A serine at the start of a helix, just after an aspartate, marked the site on this target, an acyl carrier protein from Actinomycetes. In this family, that serine carries the phosphopantetheine arm. The binder was a 126-residue nanobody, numbered sequentially like the target. All structures and binding effects below were computed, and none should be taken as an experimental result.

Target: MNAIEDRLAHLLTTRFGLTTGDLHRDATFADLEIDSISLVELAVISESEFGVALGEDEFTKDHTLRTAAELLAGKGARV

Starting nanobody: QVQLVESGGGPVEAGGSLRLSCAASGRTSGIDLMAWFRQAPGKEREFLSVLRWSDGSTSIADSVKGRFTMSRDPAKITVYLQMNGLKPEDTAVYYCAAFTIVLSSSGSVRIVVRDWGQGTQVTVSS

Folding the sequences together gives this model.
């Protein structure tokens, strides 16, 4: 996993109670049972954590750790 | 629409404490999240804390963990930010935000309505 994926996985485990053993880079947020409110919460935290302008609705249930990290990288995320 | 009013800011000496309040009014029954942000002059807006309204659980930014805590009074639809051990670098305008999540009639499109307060100034002198 790249540095953005690692930081995002850390947020998921520390703030949303997921375990690292369950975090495969290609599991969808739907597969991880992350709800719509948690996706908004994740977006709000990620905007500050990665220093990017991120809409609250940009993370979706179809995103994976990998594609969410790609979205952040495309917006100029810093680790 | 939700109206948010922050209070409790002001000048404080380094090492001191402040408690900020944010009272919500208007269409408050739909609020899903409430959050605190701050913005210092010339800097980007910084996330501090978020509270999930359904169960009162909170997340706090690593930069202020151990010094700041968020809480709520659900009867007053009010959230608080307790700030301890204040430092000059905490000087900023502090903003409260409320987030309402609205699904389209089909349920496939998520719209997030964000309401902001006007902000309250915190000034920490050395």
């Amino acid at each position: 996993m790249n540095a953005i994926e690692d930081r995002l996985a850390h947020l998921l485990t520390t703030r949303f109670g997921l375990t690292t053993g369950d975090l495969h880079r290609d599991a969808t947020f739907a597969d991880l049972e992350i709800d719509s409110i948690s996706l908004v919460e994740l977006a709000v935290i990620s905007e500050s954590e990665f220093g990017v302008a991120l809409g609250e609705d940009e993370f979706t249930k179809d995103h994976t750790l990998r594609t969410a990290a790609e979205l952040l990288a495309g917006k100029g995320a810093r680790v | 629409q939700v109206q948010l009013v922050e209070s409790g800011g002001g000048p404080v000496e380094a090492g001191g404490s402040l408690r900020l309040s944010c009272a919500a009014s208007g269409r408050t029954s739909g609020i899903d999240l409430m959050a605190w942000f701050r913005q210092a002059p010339g800097k980007e807006r910084e996330f501090l804390s978020v509270l999930r309204w359904s169960d009162g659980s909170t997340s706090i930014a690593d930069s202020v963990k151990g010094r700041f805590t968020m809480s709520r009074d659900p009867a007053k639809i009010t959230v608080y930010l307790q700030m301890n051990g204040l430092k000059p670098e905490d000087t900023a305008v502090y903003y409260c935000a409320a987030f309402t999540i609205v699904l389209s009639s089909s349920g496939s499109v998520r719209i997030v309505v964000r309401d902001w307060g006007q902000g309250t100034q915190v000034t920490v002198s050395s």

On the target, Ser36 led into a helical face of Ile37, Val40, Val44 and Ile45, interrupted by Glu41. Arg15 and the acidic loop residues Asp35, Glu56, Asp57 and Asp62 flanked it. The starting nanobody served as the initial baseline.

The first variant combined p.Arg52Tyr and p.Ser59Tyr in CDR2, and the predicted verdict was a large loss. Binder Arg52 had formed salt bridges with target Asp35 and Glu41 and a hydrogen bond to Ser38, while binder Ser59 hydrogen-bonded to Glu41. The variant could not be placed reliably, perhaps because of the lost charge, the added bulk or both.

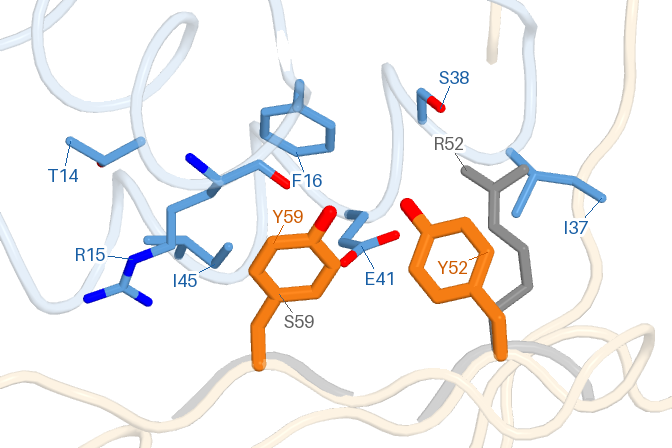
The p.Arg52Tyr and p.Ser59Tyr variant is laid onto the baseline pose near target Arg15, Ser38 and Glu41, with old side chains gray, new ones orange and target residues blue. These views use one predicted model apiece and draw its polar contacts as dashes; the text follows the consensus of the predictions, so the two can differ.

In the presence of p.Arg52Asn, p.Ile101Val and p.Arg110His, predicted binding appeared greatly diminished. In CDR3, Ile101 had rested on target Ile37 and Val40, and Arg110 had hydrogen-bonded to the backbone of target Asp57 and Phe59. All three replacements were shorter, but with no dependable pose their effects could not be separated.

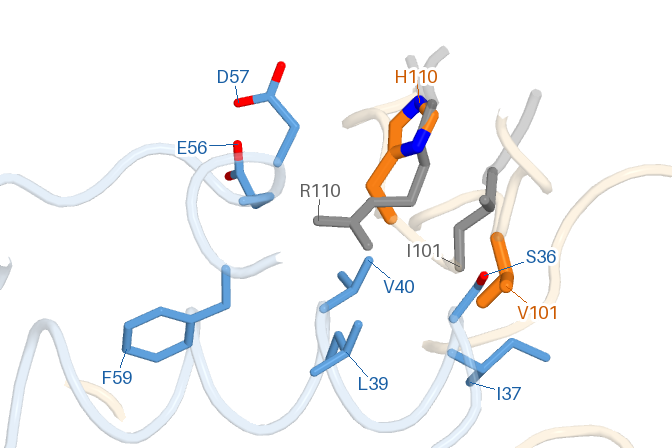
An overlay on the baseline pose shows p.Arg110His and p.Ile101Val near target Ile37, Val40 and Asp57.

The binder with p.Ser108Arg was a comparable hit to the baseline in prediction. This CDR3 serine had made no lasting contact, whereas arginine formed a salt bridge with target Asp62. An exposed ion pair may barely repay the cost of displacing water. The baseline was unchanged.

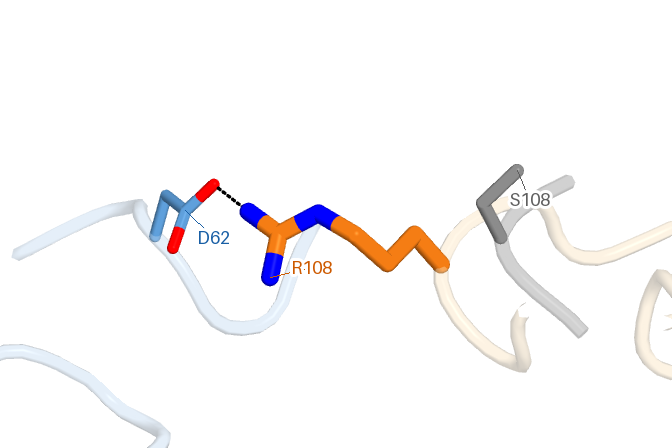
The p.Ser108Arg substitution is shown with target Asp62.

With p.Ile101Phe and p.Arg114Lys, predicted affinity was lowered, and the binding mode became uncertain. Arg114 in CDR3 had paired with target Glu56. Lysine preserved that charge, so the likelier difficulty was fitting a rigid ring where Ile101 had met target Ile37 and Val40.

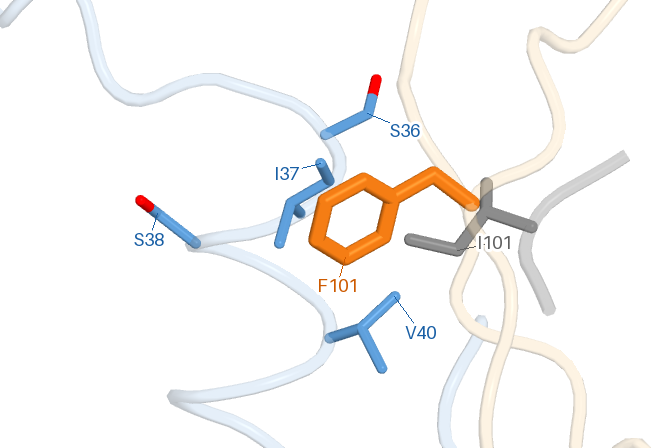
The p.Ile101Phe substitution is overlaid on the baseline pose beside target Ile37 and Val40.

For p.Arg110Val with p.Arg114Gly, the computed verdict was a loss. Valine could not reproduce the side-chain hydrogen bonds to the target backbone, and glycine offered nothing to target Glu56. No convincing complex emerged to show which mattered.

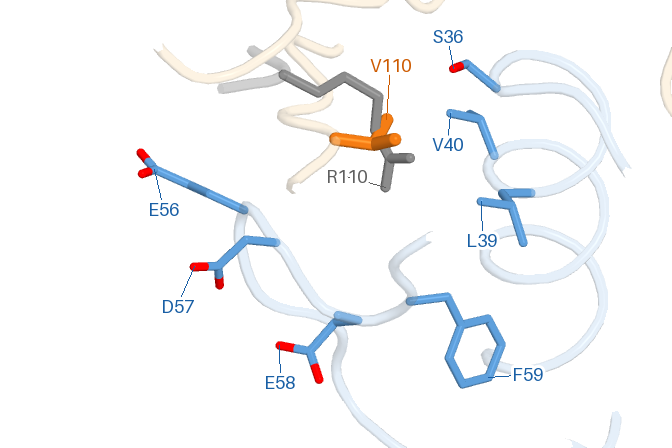
The p.Arg110Val substitution is shown near target Val40, Asp57 and Phe59.

When p.Phe99Trp, p.Arg110Val and p.Arg114Tyr were combined, modelled binding appeared diminished, again without a settled pose. The same two positive charges disappeared, and a larger ring replaced CDR3 Phe99, which had lain against target Val44 and Glu56.

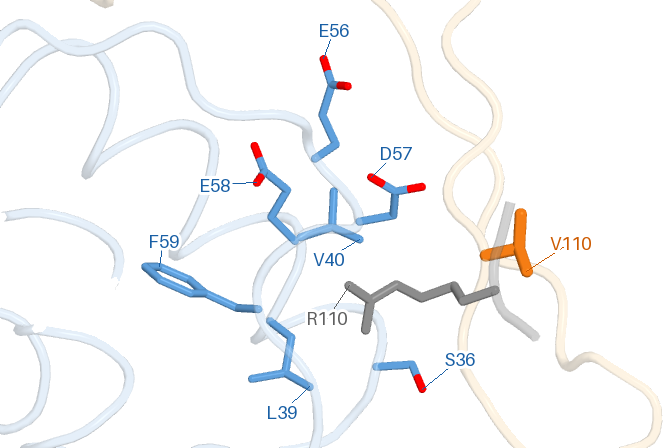
An overlay on the baseline pose places p.Arg110Val near target Ser36, Glu56 and Asp57.

The binder with p.Asp32Met was predicted to be a weaker hit. Asp32 in CDR1 had touched target Ile37, which might seem to invite a hydrophobic replacement. Yet the variant's placement was unreliable, and the contacts did not explain why.

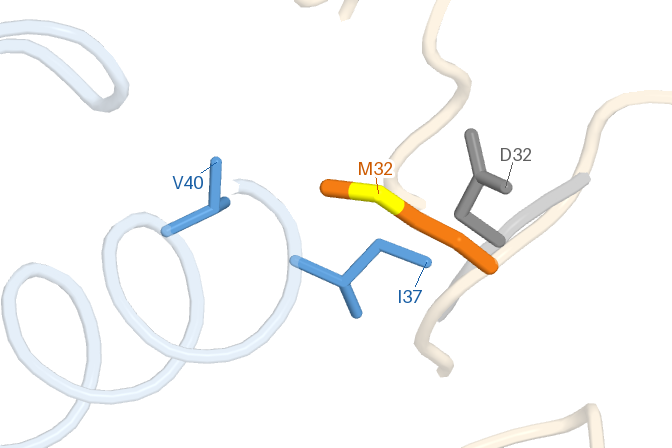
The p.Asp32Met substitution is shown beside target Ile37 and Val40.

With p.Ser59Tyr and p.Phe99Leu, expected affinity was sharply lowered, and no trustworthy pose was found. Tyrosine may have crowded the space between target Arg15 and Glu41, while leucine removed the ring against target Val44. Both variants containing Tyr59 had fared poorly, though neither isolated it.

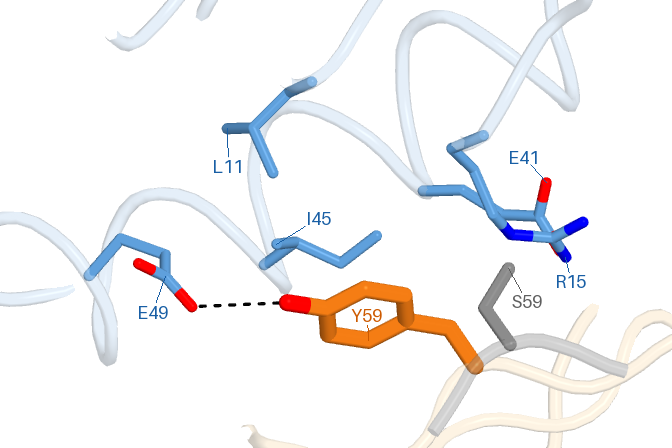
The p.Ser59Tyr substitution is shown among target Arg15, Glu41 and Ile45.

For p.Ser59Asn alone, the predicted verdict was a gain. Asparagine kept serine's contact with target Arg15 and hydrogen bond to Glu41, and also reached Ile45, suggesting that a modestly longer polar group fitted well. Elsewhere, the backbone of binder Gly107 gained a hydrogen bond to target Ser36, while binder Arg52 lost its salt bridge to Glu41 and binder Arg110 its bond to target Phe59. This variant became the baseline.

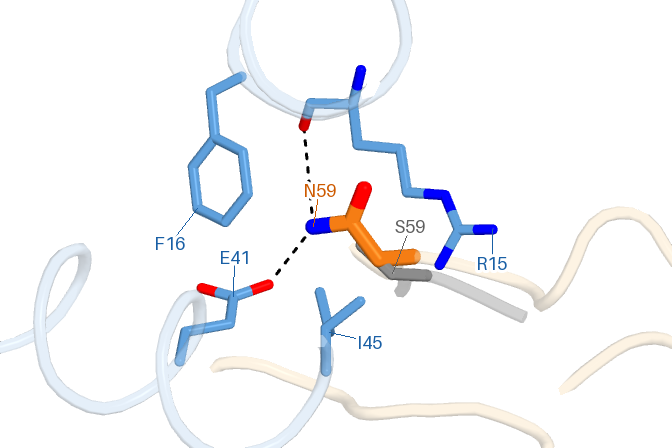
The p.Ser59Asn substitution is shown with target Arg15, Glu41 and Ile45.

In the presence of p.Phe99Tyr, p.Ser108Arg and p.Arg110Val, predicted binding appeared enhanced. Tyr99 preserved the ring contacts with target Val44 and Glu56, and Arg108 paired with target Asp62. Binder Arg110 no longer had a stable contact in this baseline, so replacing it with valine, which also made none, probably cost little. All three were carried forward, with the credit undivided.

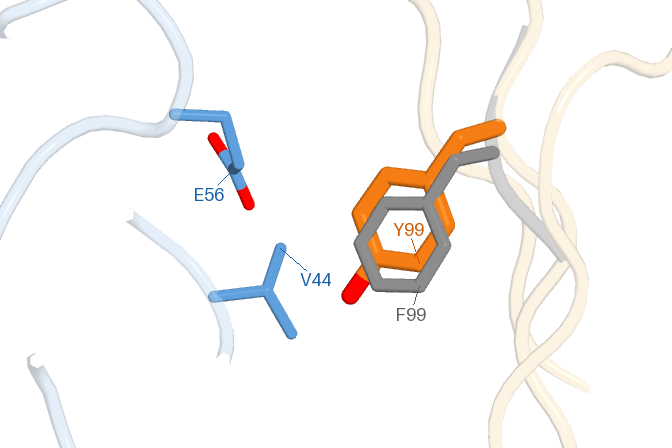
The p.Phe99Tyr substitution is shown against target Val44 and Glu56.

The binder with p.Asn59Asp was a weaker hit in the model. Aspartate formed a salt bridge with target Arg15 but gave up the Ile45 contact and the hydrogen bond to Glu41, plausibly because a carboxylate cannot donate one and repels glutamate. Binder Arg52 returned to Glu41 but left Asp35 and Ile37, and binder Val50 lost contact with Glu41.

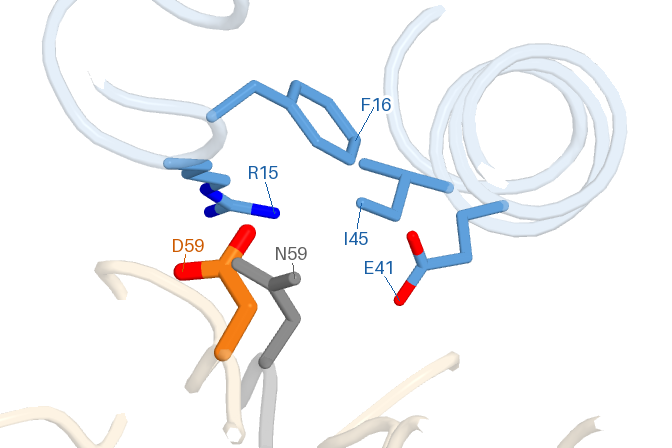
The p.Asn59Asp substitution is shown among target Arg15, Glu41 and Ile45.

With p.Arg114Tyr, computed affinity was greatly lowered. The salt bridge to target Glu56 gave way to a glancing contact, and binder Tyr99 and Val112 also parted from that glutamate. Binder Arg52 regained target Glu41 while binder Val50 lost it. This single substitution suggested that a positive charge at 114 secured the neighboring packing.

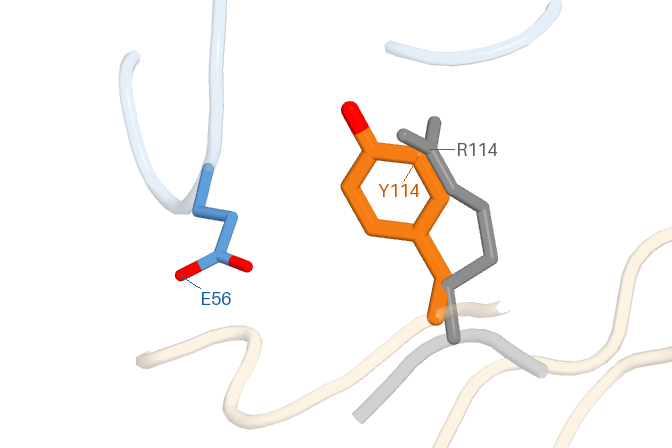
The p.Arg114Tyr substitution is shown beside target Glu56.

For p.Thr58Pro with p.Arg114Lys, the predicted verdict was a gain. Lysine maintained the salt bridge to target Glu56, and binder Leu103 came to rest on target Ser36. Neither residue at binder position 58 held a target contact, although proline may have stiffened CDR2. Both substitutions entered the baseline, their separate contributions unknown.

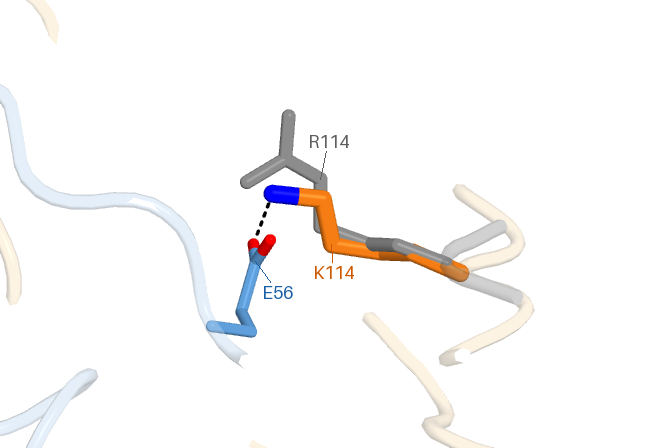
The p.Arg114Lys substitution is shown beside target Glu56.

In the presence of p.Arg52Ile and p.Ile101Leu, modelled binding appeared diminished. Ile52 packed against target Ile37 and Glu41 but forfeited the Asp35 salt bridge and Ser38 hydrogen bond, and binder Leu103 left Ser36. Since Leu101 retained the contacts with target Ile37 and Val40, the missing arginine was the more plausible cause.

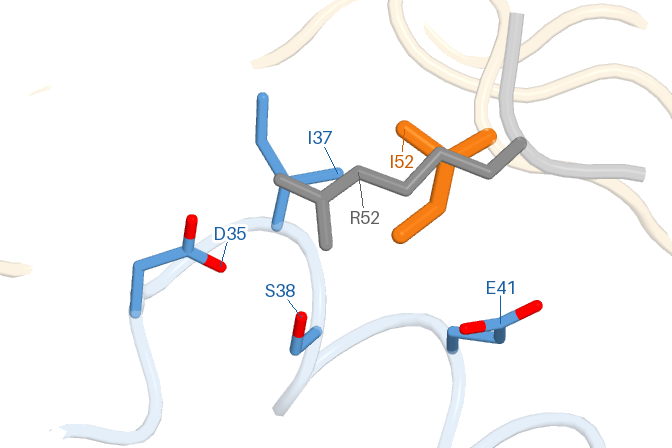
The p.Arg52Ile substitution is shown among target Asp35, Ile37, Ser38 and Glu41.

The binder with p.Tyr99Arg and p.Gly107Tyr was predicted to be a much weaker hit, and its orientation was unresolved. Arginine put a charge where a ring had covered target Val44. Tyrosine may also have disturbed the CDR3 backbone where glycine had bonded to target Ser36.

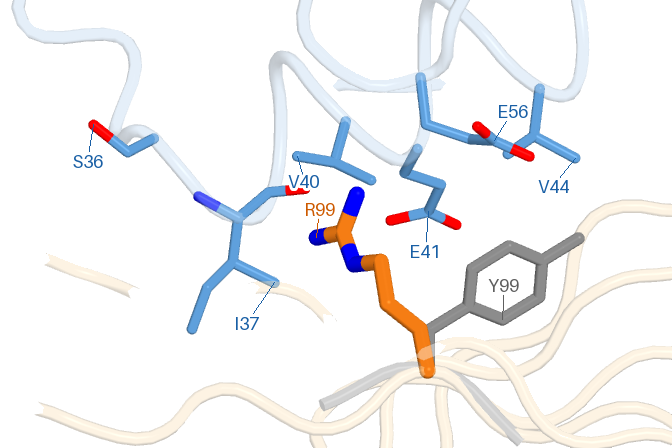
The p.Tyr99Arg substitution is overlaid on the baseline pose near target Val40, Val44 and Glu56.

With p.Ser104Asn and p.Ile111Asn, predicted affinity was raised. Neither CDR3 position engaged the target consistently before or after, and binder Leu103 lost its contact with target Ser36, so the contacts left the gain unexplained. Both substitutions were kept.

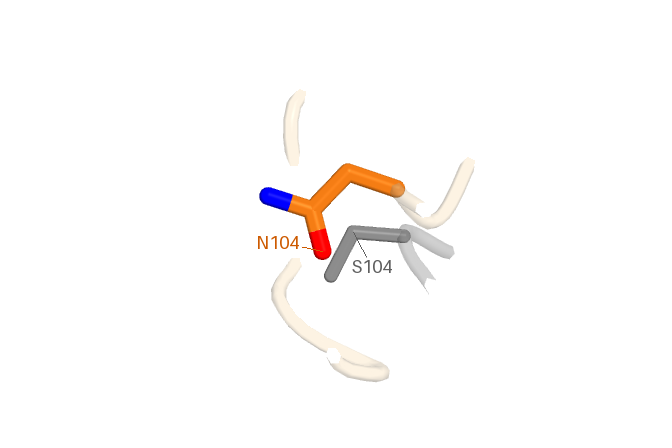
The p.Ser104Asn substitution is shown with no target residue close enough to draw.

This last variant was the best overall, with a confidently modelled interface and predicted binding far better than at the start. It carried p.Thr58Pro, p.Ser59Asn, p.Phe99Tyr, p.Ser104Asn, p.Ser108Arg, p.Arg110Val, p.Ile111Asn and p.Arg114Lys.

Final nanobody: QVQLVESGGGPVEAGGSLRLSCAASGRTSGIDLMAWFRQAPGKEREFLSVLRWSDGSPNIADSVKGRFTMSRDPAKITVYLQMNGLKPEDTAVYYCAAYTIVLNSSGRVVNVVKDWGQGTQVTVSS

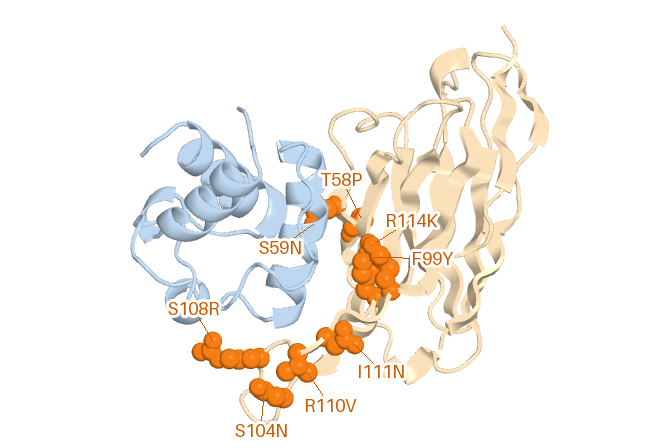
The final complex shows the target in pale blue, the binder in pale orange and side chains differing from the start as orange spheres.

The predictions favored a binder that covered the target's hydrophobic helical face and met the surrounding acids with positive charge. Binder Leu33, Phe47, Val50, Ile101 and Val112 supplied nonpolar packing, with phenylalanine or tyrosine at 99 against target Val44. Arginine at binder position 52 suited target Asp35 and Ser38, and arginine or lysine at 114 suited Glu56. At 59, the neutral donor asparagine served target Glu41 best. Binder Asp62 paired with target Arg15, Gly107 bonded to target Ser36, and Arg108 reached target Asp62, although that bridge alone brought no evident benefit.

The clearest things to avoid, by prediction, were an uncharged ring at binder position 114, an acid at 59 and methionine at 32. Combined substitutions argued more tentatively against replacing Arg52 or Gly107, placing aromatic bulk at 59 or 101, or using tryptophan, leucine or arginine at 99.